# Fitting an antibody to RecX

The binder covers a mostly helical surface of the bacterial regulatory protein RecX, where positive charges, exposed hydrophobic side chains and small polar residues lie close together. It is an antibody Fv, with each chain numbered sequentially.

Target: MARIMELGYLDDAEYTLRRARLLAERGYGDFSIESSLEGLGLPAQMIYDALMKIREEFAEENRIAMLMEKRDGTNRQKMIRFLAGRGFPFDKILNVMGGDD

Starting binder: VH: QVQLVQSGAEVKKPGSSVKVSCKASGGTFNNDFIGWVRQAPGQGLEWVGSVFPLVNLANYARKFQGRVTITADKSSNIAYMELTSLRFEDTAVYYCARETLYFNPETGGYSFSGLAVWGQGTTVTVSS VL: QSALTQPPSASGSPGQSVTISCTGTYNDVRYFDYLSWYQQHAGKVPKLMIFEVSKRPSGVPDRFSGSKSGNTASLTVSGLQAEDEADYYCSSLAGGDDDWVFGGGTKLTVL

The predicted pose of the binder on its target:
């Protein structure tokens, strides 16, 4: 953490965005990405800005859909537990899973 | 203070049906799992099925598929388990139990607490 | 069909530690992360002792602990007391099936 702070605010912002993007590509929701970045001691505004950009690039609903496709055949209750554990909000999980349940 | 209160004991004939209710008080159970577990006399615990009340999504143990229906009424906070084509072997205490949402701030994710709150049980006796 | 296997009995003397095992037939440890332990005294409603393998609900003494290695979970009761005599059940979402399952139960006797 100390070496990130030594690089200054602009370098921290670039690192924050790169880290957030990696986690989103790995299938994590914004709650989990935020928690991970907070654990690194990054400033709240920097985290907010990164999450805003990542939502435009790879919306949580698309991350959920990607994970569901990779785990085709998993029962719906197990899928809810898995996705909630990945830091996705329930309303988005349920909308992608079918919206009528 | 969260409580689960179940309907009273039932005596049924073979081939009939029973519907047990489970009312949550002291909170809502919309985003909690409600499980149904039975225990025959002198025997272990056996999962019957569960429902996620928010979207009324039910799963059933394979042994009971085709004979059980589990539902939830979000407006009244009541879950129901209906078991049809009753047999002597269905004589048991039927429990409802609640698994609540747990947010873990270290991971930023949600998990469920296990069956933390149990109803008092409903004895269903199947006899001719 | 999936199953959780427990020894039918376990015993110990007051003050000792006893470990009860729970072994699943599935190797997908992601589903085993939802494993819980329940205590049931004769004629009583079951009580949650451990959830998510190792987490202890409020009000459960810290002498109850849980762990896992692969598809085997363990409940350890340290500082054994007379009131610990009960049936103990593990439960999990077993991998590959739509079902929660309970183990067959372990009768813990305090000698």
């Amino acid at each position: 953490m100390a070496r990130i702070m030594e690089l200054g605010y602009l370098d921290d912002a670039e690192y924050t965005l790169r880290r957030a993007r990696l986690l989103a590509e790995r299938g994590y929701g914004d709650f989990s990405i935020e928690s991970s970045l907070e654990g690194l001691g990054l400033p709240a505004q920097m985290i907010y800005d990164a999450l805003m950009k990542i939502r435009e690039e790879f919306a949580e609903e698309n991350r959920i859909a990607m994970l569901m496709e990779k785990r085709d055949g998993t029962n719906r209750q197990k899928m809810i537990r898995f996705l909630a554990g990945r830091g996705f909000p329930f309303d988005k999980i349920l909308n992608v899973m079918g919206g009528d349940d | 203070q969260v409580q689960l209160v179940q309907s009273g004991a039932e005596v049924k004939k073979p081939g009939s049906s029973v519907k047990v209710s489970c009312k949550a008080s002291g909170g809502t159970f919309n985003n909690d799992f409600i499980g149904w577990v039975r225990q025959a006399p002198g025997q272990g615990l056996e999962w019957v099925g569960s429902v996620f009340p928010l979207v009324n999504l039910a799963n059933y143990a394979r042994k009971f598929q085709g004979r059980v229906t589990i539902t939830a009424d979000k407006s009244s906070n009541i879950a129901y388990m209906e078991l049809t084509s009753l047999r002597f072997e269905d004589t048991a205490v039927y429990y409802c139990a609640r698994e609540t949402l747990y947010f873990n701030p270290e991971t930023g994710g949600y998990s469920f607490s296990g069956l933390a709150v149990w109803g008092q049980g409903t004895t269903v006796t199947v006899s001719s | 069909q999936s199953a959780l296997t427990q020894p039918p009995s376990a015993s110990g003397s007051p003050g000792q530690s006893v470990t009860i095992s729970c072994t699943g037939t599935y190797n997908d440890v992601r589903y085993f992360d939802y494993l819980s332990w329940y205590q049931q005294h004769a004629g009583k409603v079951p009580k949650l002792m451990i959830f998510e393998v190792s987490k202890r609900p409020s009000g459960v003494p810290d002498r109850f602990s849980g762990s896992k290695s692969g598809n085997t979970a363990s409940l350890t009761v340290s500082g054994l007391q007379a009131e610990d005599e009960a049936d103990y059940y593990c439960s999990s979402l077993a991998g590959g099936d739509d079902d929660w399952v309970f183990g067959g139960g372990t009768k813990l006797t305090v000698l």

All structures and outcomes here come from computer prediction, with nothing measured in a lab.

Binder residues are labelled heavy or light, and unlabelled residues belong to RecX. At the start, the heavy binding loops (CDR-H1 to H3) meet Gln77, Arg81, Phe90 and Leu94, and the tip of H3 reaches Ser32 and Ser35. Light loops L1 and L3 meet Asn75, Lys78 and Arg81. Each mutant is built from and compared with the template, the best design so far.

## Mutant 1

Q: Is light Trp100Gly predicted to enhance binding to RecX?

A: No, predicted binding is about the same, so the template stays. This L3 tryptophan lies against Arg81, and glycine gives up that contact. Light Gly95 and Gly96 gain backbone hydrogen bonds to Lys78, which may compensate.

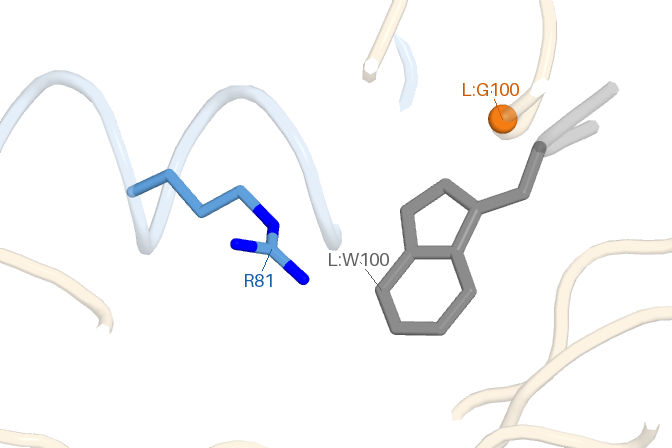
Light Trp100Gly beside Arg81, with the old side chain gray, the new one orange and target residues blue. Throughout, dashed lines are the polar contacts of just the one model drawn; a bond that most other predictions lack is treated as absent in the text.

## Mutant 2

Q: With heavy Leu57Phe, light Tyr31Phe and light Gly95Ser, is predicted binding stronger or weaker?

A: Neither; about equal. In H2, the larger ring keeps leucine's contact with Arg76 and also reaches Ile80 and Met97. Light Phe31 in L1 still meets Lys78, while light Ser95 in L3 makes no lasting contact. The broader contact brings no net gain, and the template stays.

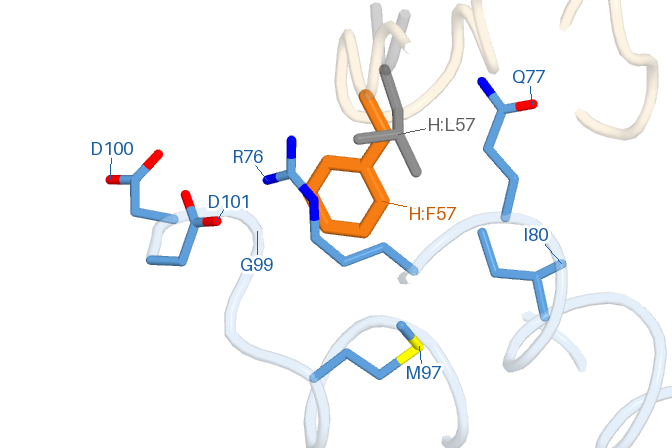
Heavy Leu57Phe near Arg76, Gln77, Ile80 and Met97.

## Mutant 3

Q: Do heavy Phe33Ile, Val55Lys and Gly109Leu disrupt the modelled association?

A: Yes, severely. In H1, heavy Phe33 rests against Gln77 and Arg81, whereas isoleucine only grazes Arg81. Heavy Lys55 in H2 keeps Leu94 and adds Asp91. Heavy Leu109 in H3 reaches Tyr28, but the loop tip loses hydrogen bonds to Ser32 and Ser35. Either the missing ring or the disturbed tip could be responsible.

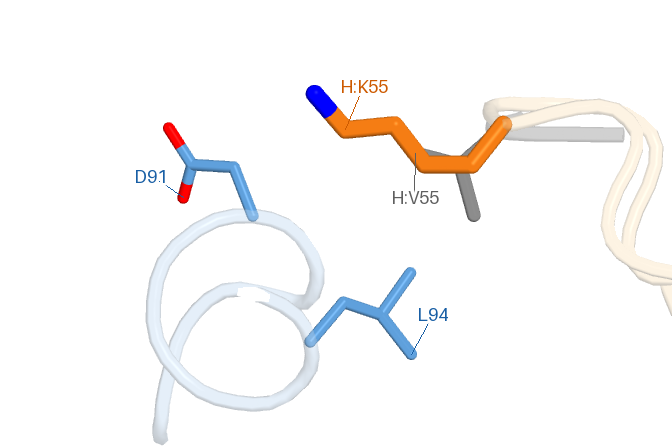
Heavy Val55Lys near Asp91 and Leu94, with the old binder laid onto the new pose.

## Mutant 4

Q: Are heavy Asn59Leu, heavy Glu106Thr and light Asp98Ser expected to enhance binding?

A: No, predicted binding is essentially unaltered, and the template stays. Heavy Leu59 in H2 keeps Gln77 and adds Asn75, as light residue 98 in L3 loosens its hold on Asn75. Heavy residue 106 loses its backbone hydrogen bond to Ser35, but heavy Gly108 gains one. These exchanges may cancel out.

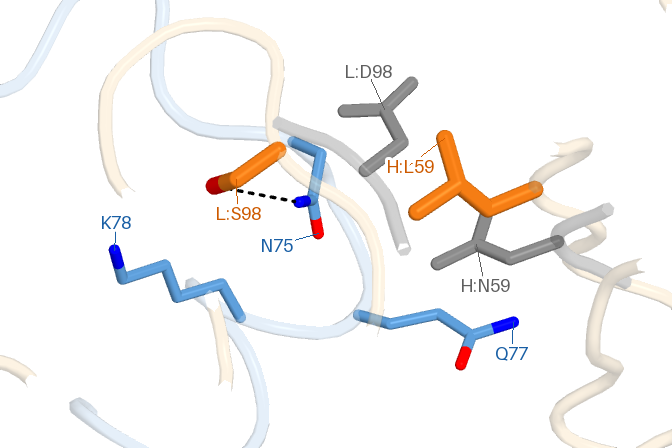
Light Asp98Ser and heavy Asn59Leu near Asn75, Gln77 and Lys78.

## Mutant 5

Q: Stronger or weaker: what is predicted for heavy Phe33Thr, heavy Val55Thr and light Leu93Ile?

A: Much weaker. Heavy Thr33 loses the ring's contacts with Gln77 and Arg81, the binder shifts, and heavy Ser50 loses its hydrogen bond to Gln77. Heavy Thr55 still meets Leu94, and light Ile93 in L3 adds Gln77 to its Lys78 contact. The missing ring is the likeliest cause, though it is not tested alone.

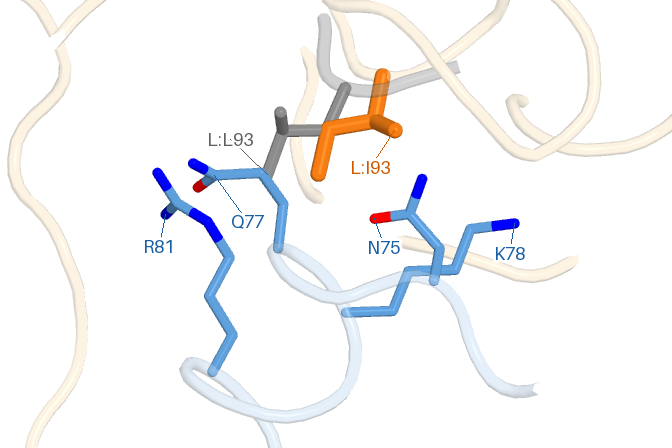
Light Leu93Ile near Gln77 and Lys78, with the old binder laid onto the new pose.

## Mutant 6

Q: Do heavy Gly108Tyr and light Asp97Asn disrupt the predicted association?

A: Yes. At the H3 tip, tyrosine presses against Ser32, Ser35 and Ser36, a surface that glycine only skims. Heavy residues 105 to 107 lose their backbone hydrogen bonds there, suggesting that the ring displaces the loop. Light residue 97 in L3 also loses its bond to Asn75.

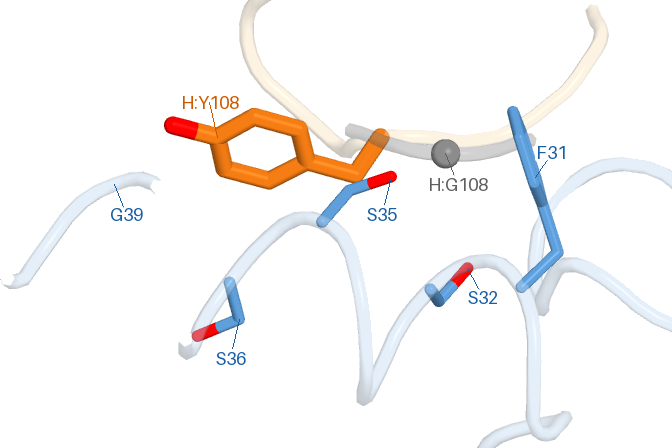
Heavy Gly108Tyr near Ser32, Ser35 and Ser36.

## Mutant 7

Q: Do heavy Leu54Glu, Pro105Lys and Glu106Ala enhance computed binding?

A: Yes, they enhance it, and this mutant becomes the template. In H2, heavy Glu54 sits against Leu94 more fully than leucine does, and heavy Ser50 gains a backbone hydrogen bond with Gln77. At the H3 tip, heavy Lys105 keeps the backbone bond to Ser35, while heavy Ala106 loses its own. No single edit can be credited.

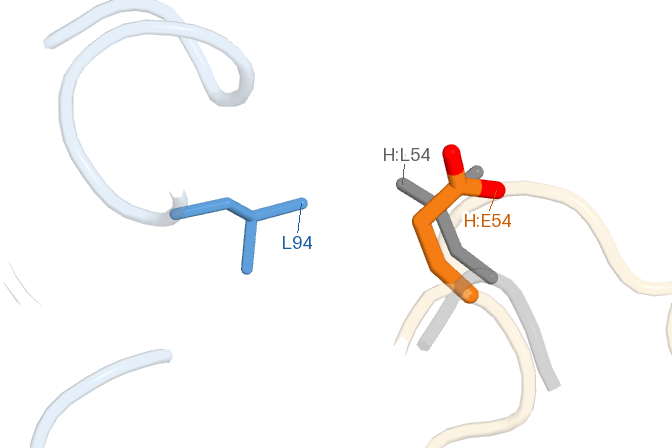
Heavy Leu54Glu beside Leu94.

## Mutant 8

Q: Is the heavy Asn59Glu and Tyr110Ala mutant predicted to bind more strongly or more weakly?

A: More weakly. Heavy Glu59 keeps Gln77 and gains a salt bridge to Arg76. In H3, heavy Ala110 preserves the backbone bond with Ala84 but cannot reach Phe90 as tyrosine does. The lost aromatic contact may outweigh the new charge pair.

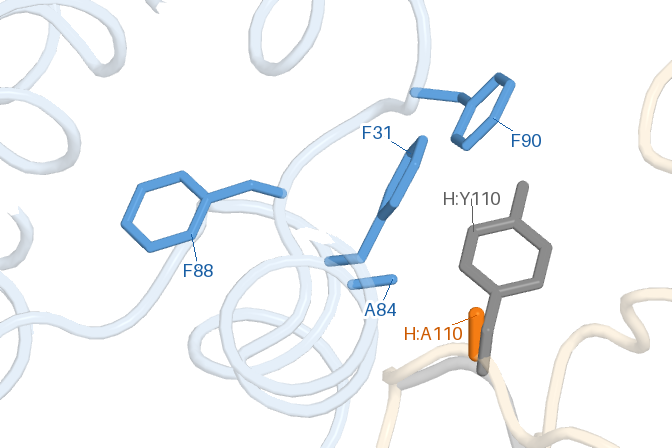
Heavy Tyr110Ala near Phe31, Ala84 and Phe90.

## Mutant 9

Q: Do heavy Phe33Asp and Phe52Ile disrupt association in the model?

A: Yes, drastically, and the binder can no longer be placed reliably. In the template, heavy Phe33 covers Gln77, Ile80 and Arg81, while heavy Phe52 in H2 covers Ile80, Phe90 and Leu94. Removing both rings and putting a charge near Ile80 plausibly spoils the hydrophobic core of the interface.

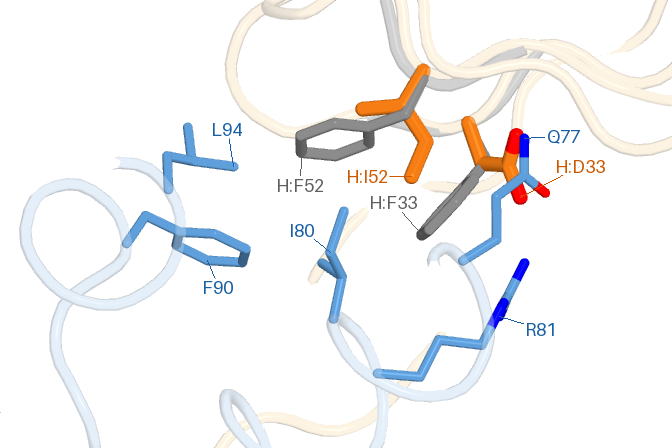
Heavy Phe52Ile and Phe33Asp near Ile80, Arg81 and Phe90, with the mutant laid onto the template's pose.

## Mutant 10

Q: Are heavy Phe33Met, heavy Phe103Tyr and light Trp100Phe predicted to enhance binding?

A: No, they greatly reduce predicted binding. Heavy Tyr103 in H3 retains Phe31, and light Phe100 retains Arg81 and adds Gln77. Heavy Met33, however, only brushes Gln77 and Arg81, and heavy Ser50 and Leu57 lose backbone bonds with Gln77. This suggests that heavy position 33 needs a flat ring as well as hydrophobicity.

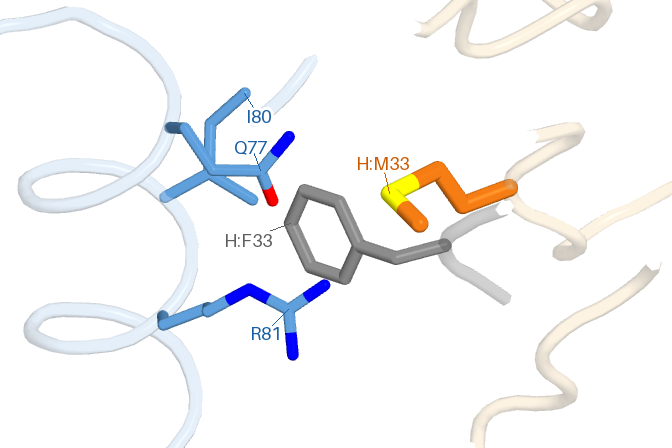
Heavy Phe33Met near Gln77, Ile80 and Arg81.

## Mutant 11

Q: Which word fits predicted binding with heavy Leu101Ile and Gly108Val: stronger or weaker?

A: Weaker, by a wide margin. Heavy Ile101 in H3 still meets Phe90, though heavy Phe52 loses Leu94. Valine trades glycine's backbone-to-backbone bond with Ser32 for nonpolar contact with Ser32 and Ser35, and heavy Lys105 loses its bond to Ser35. Crowding at the tip is a plausible cause.

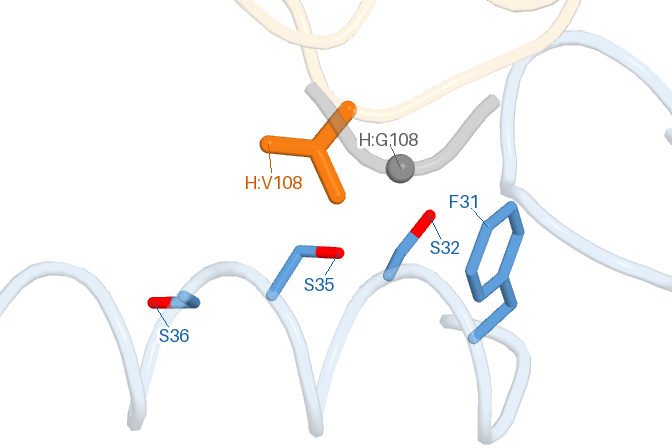
Heavy Gly108Val near Ser32 and Ser35.

## Mutant 12

Q: Are heavy Val55Ile and Thr100Pro expected to disrupt association?

A: No, predicted association is promoted, and this mutant becomes the template. Heavy residue 55 meets Leu94 before and after, while heavy residue 100 in H3 has no lasting target contact either way. The contacts leave the gain unexplained, though isoleucine may fill more space and proline may stiffen the loop.

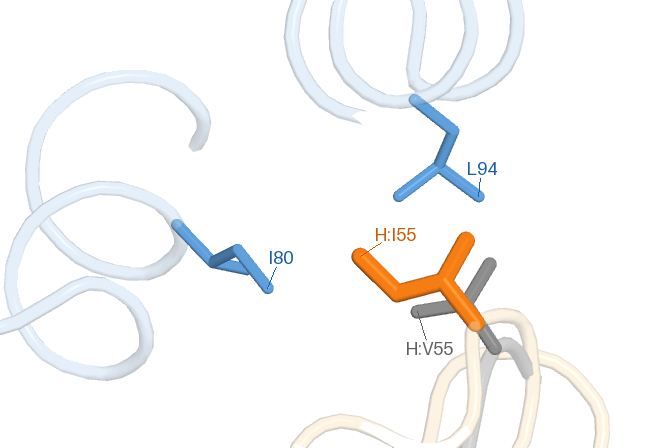
Heavy Val55Ile near Ile80 and Leu94.

## Mutant 13

Q: Do heavy Glu99Asp and Gly109Tyr enhance modelled binding?

A: No, they reduce it sharply, leaving no trustworthy binding arrangement. In the template, heavy Glu99 in H3 forms a salt bridge with Arg81, and heavy Gly109 skims Ala84, Gly85 and Gly87. The shorter aspartate may fall short of Arg81, or tyrosine may not fit the narrow space.

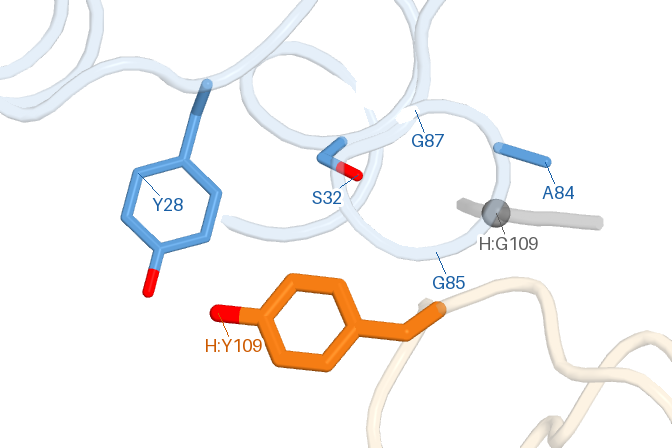
Heavy Gly109Tyr near Tyr28, Ala84, Gly85 and Gly87.

## Mutant 14

Q: Do heavy Phe52Leu and Tyr110Arg make predicted binding stronger or weaker?

A: Weaker. Heavy Leu52 only just reaches Ile80, Phe90 and Leu94, which the ring covers. Heavy Arg110 keeps Phe31 and the backbone bonds with Ala84 and Gly85, but loses Phe90. Both edits withdraw cover from Phe90, which may explain the decline.

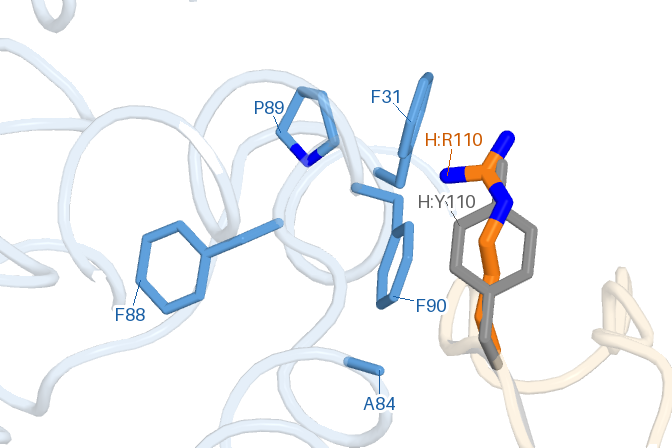
Heavy Tyr110Arg near Phe31, Ala84 and Phe90.

## Mutant 15

Q: Does heavy Gly108Thr disrupt the computed association?

A: Yes, severely. Threonine bonds to Ser32 and leans on Ser35, but heavy Lys105, Ala106 and Thr107 lose their backbone bonds to these serines. This lone edit isolates the position. Together with the tyrosine and valine mutants, it suggests that the tip needs glycine's small size or backbone flexibility.

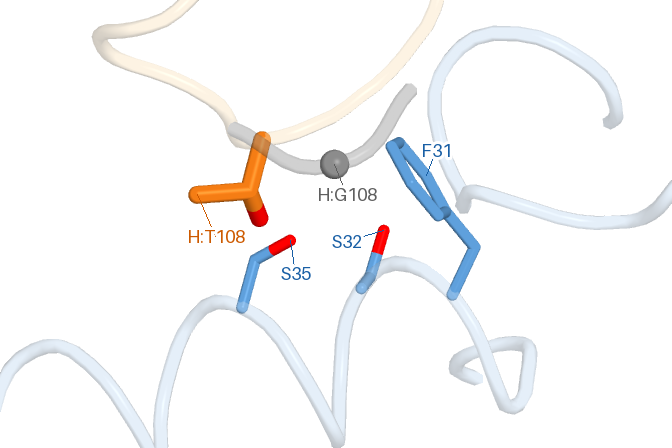
Heavy Gly108Thr near Phe31, Ser32 and Ser35.

## Mutant 16

Q: Is heavy Leu101Pro predicted to enhance binding?

A: Yes, it enhances predicted binding and gives the new template. Proline keeps leucine's contact with Phe90, and light Asp98 gains contact with Asn75. Next to heavy Pro100, it may hold H3 in a shape that suits the target, although the contacts cannot confirm this.

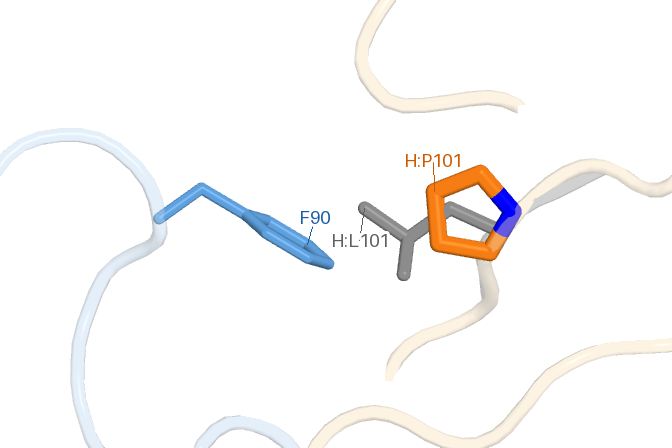
Heavy Leu101Pro beside Phe90.

## Mutant 17

Q: Is binding expected to be stronger or weaker with heavy Leu115Met, light Phe32Leu and light Gly96Ser?

A: Neither; about equal, so the template stays. These positions in H3, L1 and L3 have no lasting target contact beforehand, and afterwards only light Ser96 grazes Lys78. Light Leu93 gains Arg81 while light Asp98 loses Asn75. The edits seem too peripheral to matter much.

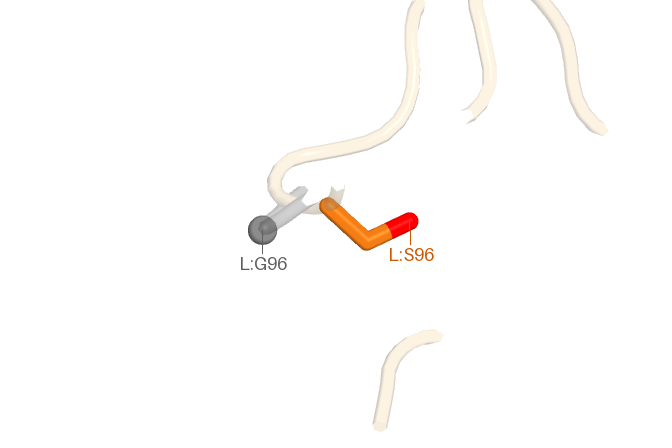
Light Gly96Ser, with no target residue close enough to be drawn.

## Mutant 18

Q: Do heavy Tyr110Ile and light Leu93Gln disrupt the predicted association?

A: Yes. Heavy Ile110 keeps Ala84, Phe90 and its backbone bonds but loses Phe31, as does heavy Phe103. Heavy Gly108 also loses its bond with Ser32, and light Gln93 adds only faint contact with Lys78 and Arg81. Tyrosine seems better able to span Phe31 and Phe90.

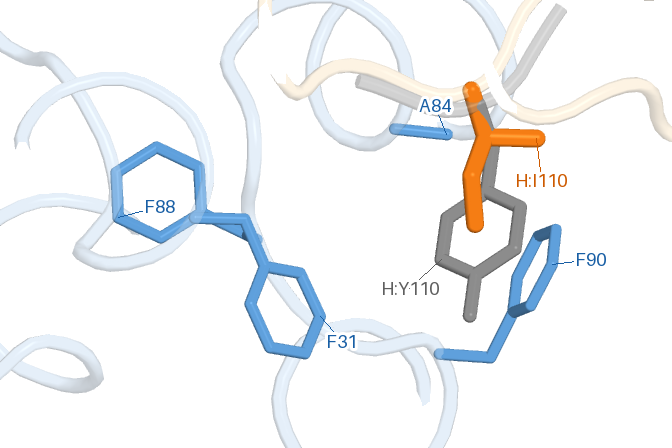
Heavy Tyr110Ile near Phe31, Ala84 and Phe90.

## The final design

Mutant 16 is the best overall, with a confidently modelled interface and far better predicted binding than the start. It carries heavy Leu54Glu, Val55Ile, Thr100Pro, Leu101Pro, Pro105Lys and Glu106Ala, and an unchanged light chain.

Final binder: VH: QVQLVQSGAEVKKPGSSVKVSCKASGGTFNNDFIGWVRQAPGQGLEWVGSVFPEINLANYARKFQGRVTITADKSSNIAYMELTSLRFEDTAVYYCAREPPYFNKATGGYSFSGLAVWGQGTTVTVSS VL: QSALTQPPSASGSPGQSVTISCTGTYNDVRYFDYLSWYQQHAGKVPKLMIFEVSKRPSGVPDRFSGSKSGNTASLTVSGLQAEDEADYYCSSLAGGDDDWVFGGGTKLTVL

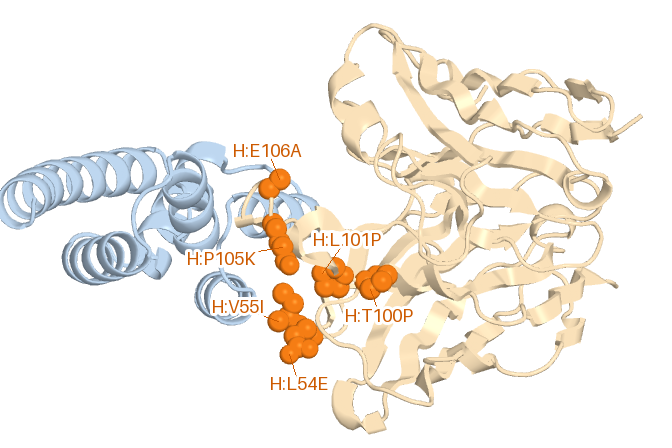
The final complex, with RecX pale blue, the binder pale orange and side chains that differ from the start as orange spheres.

## What RecX wants from a binder

The predictions favor aromatic rings at three heavy positions: Phe33 against Gln77, Ile80 and Arg81; Phe52 over Ile80, Phe90 and Leu94; and Tyr110 between Phe31 and Phe90. Every mutant replacing one of them fares worse, though always with other edits present. The best design also keeps heavy Glu99 paired with Arg81, and places heavy Glu54 and Ile55 against Leu94.

In H3, the predictions favor proline at heavy 101, where it meets Phe90, and a tip close enough to Ser32 and Ser35 for backbone hydrogen bonds. That means glycine at heavy 108 and probably at heavy 109. The light chain appears more tolerant, even of losing light Trp100.

The changes to avoid, on these predictions, are stripping the heavy-chain rings and adding side chains at the tip glycines, even when doing so creates new contacts.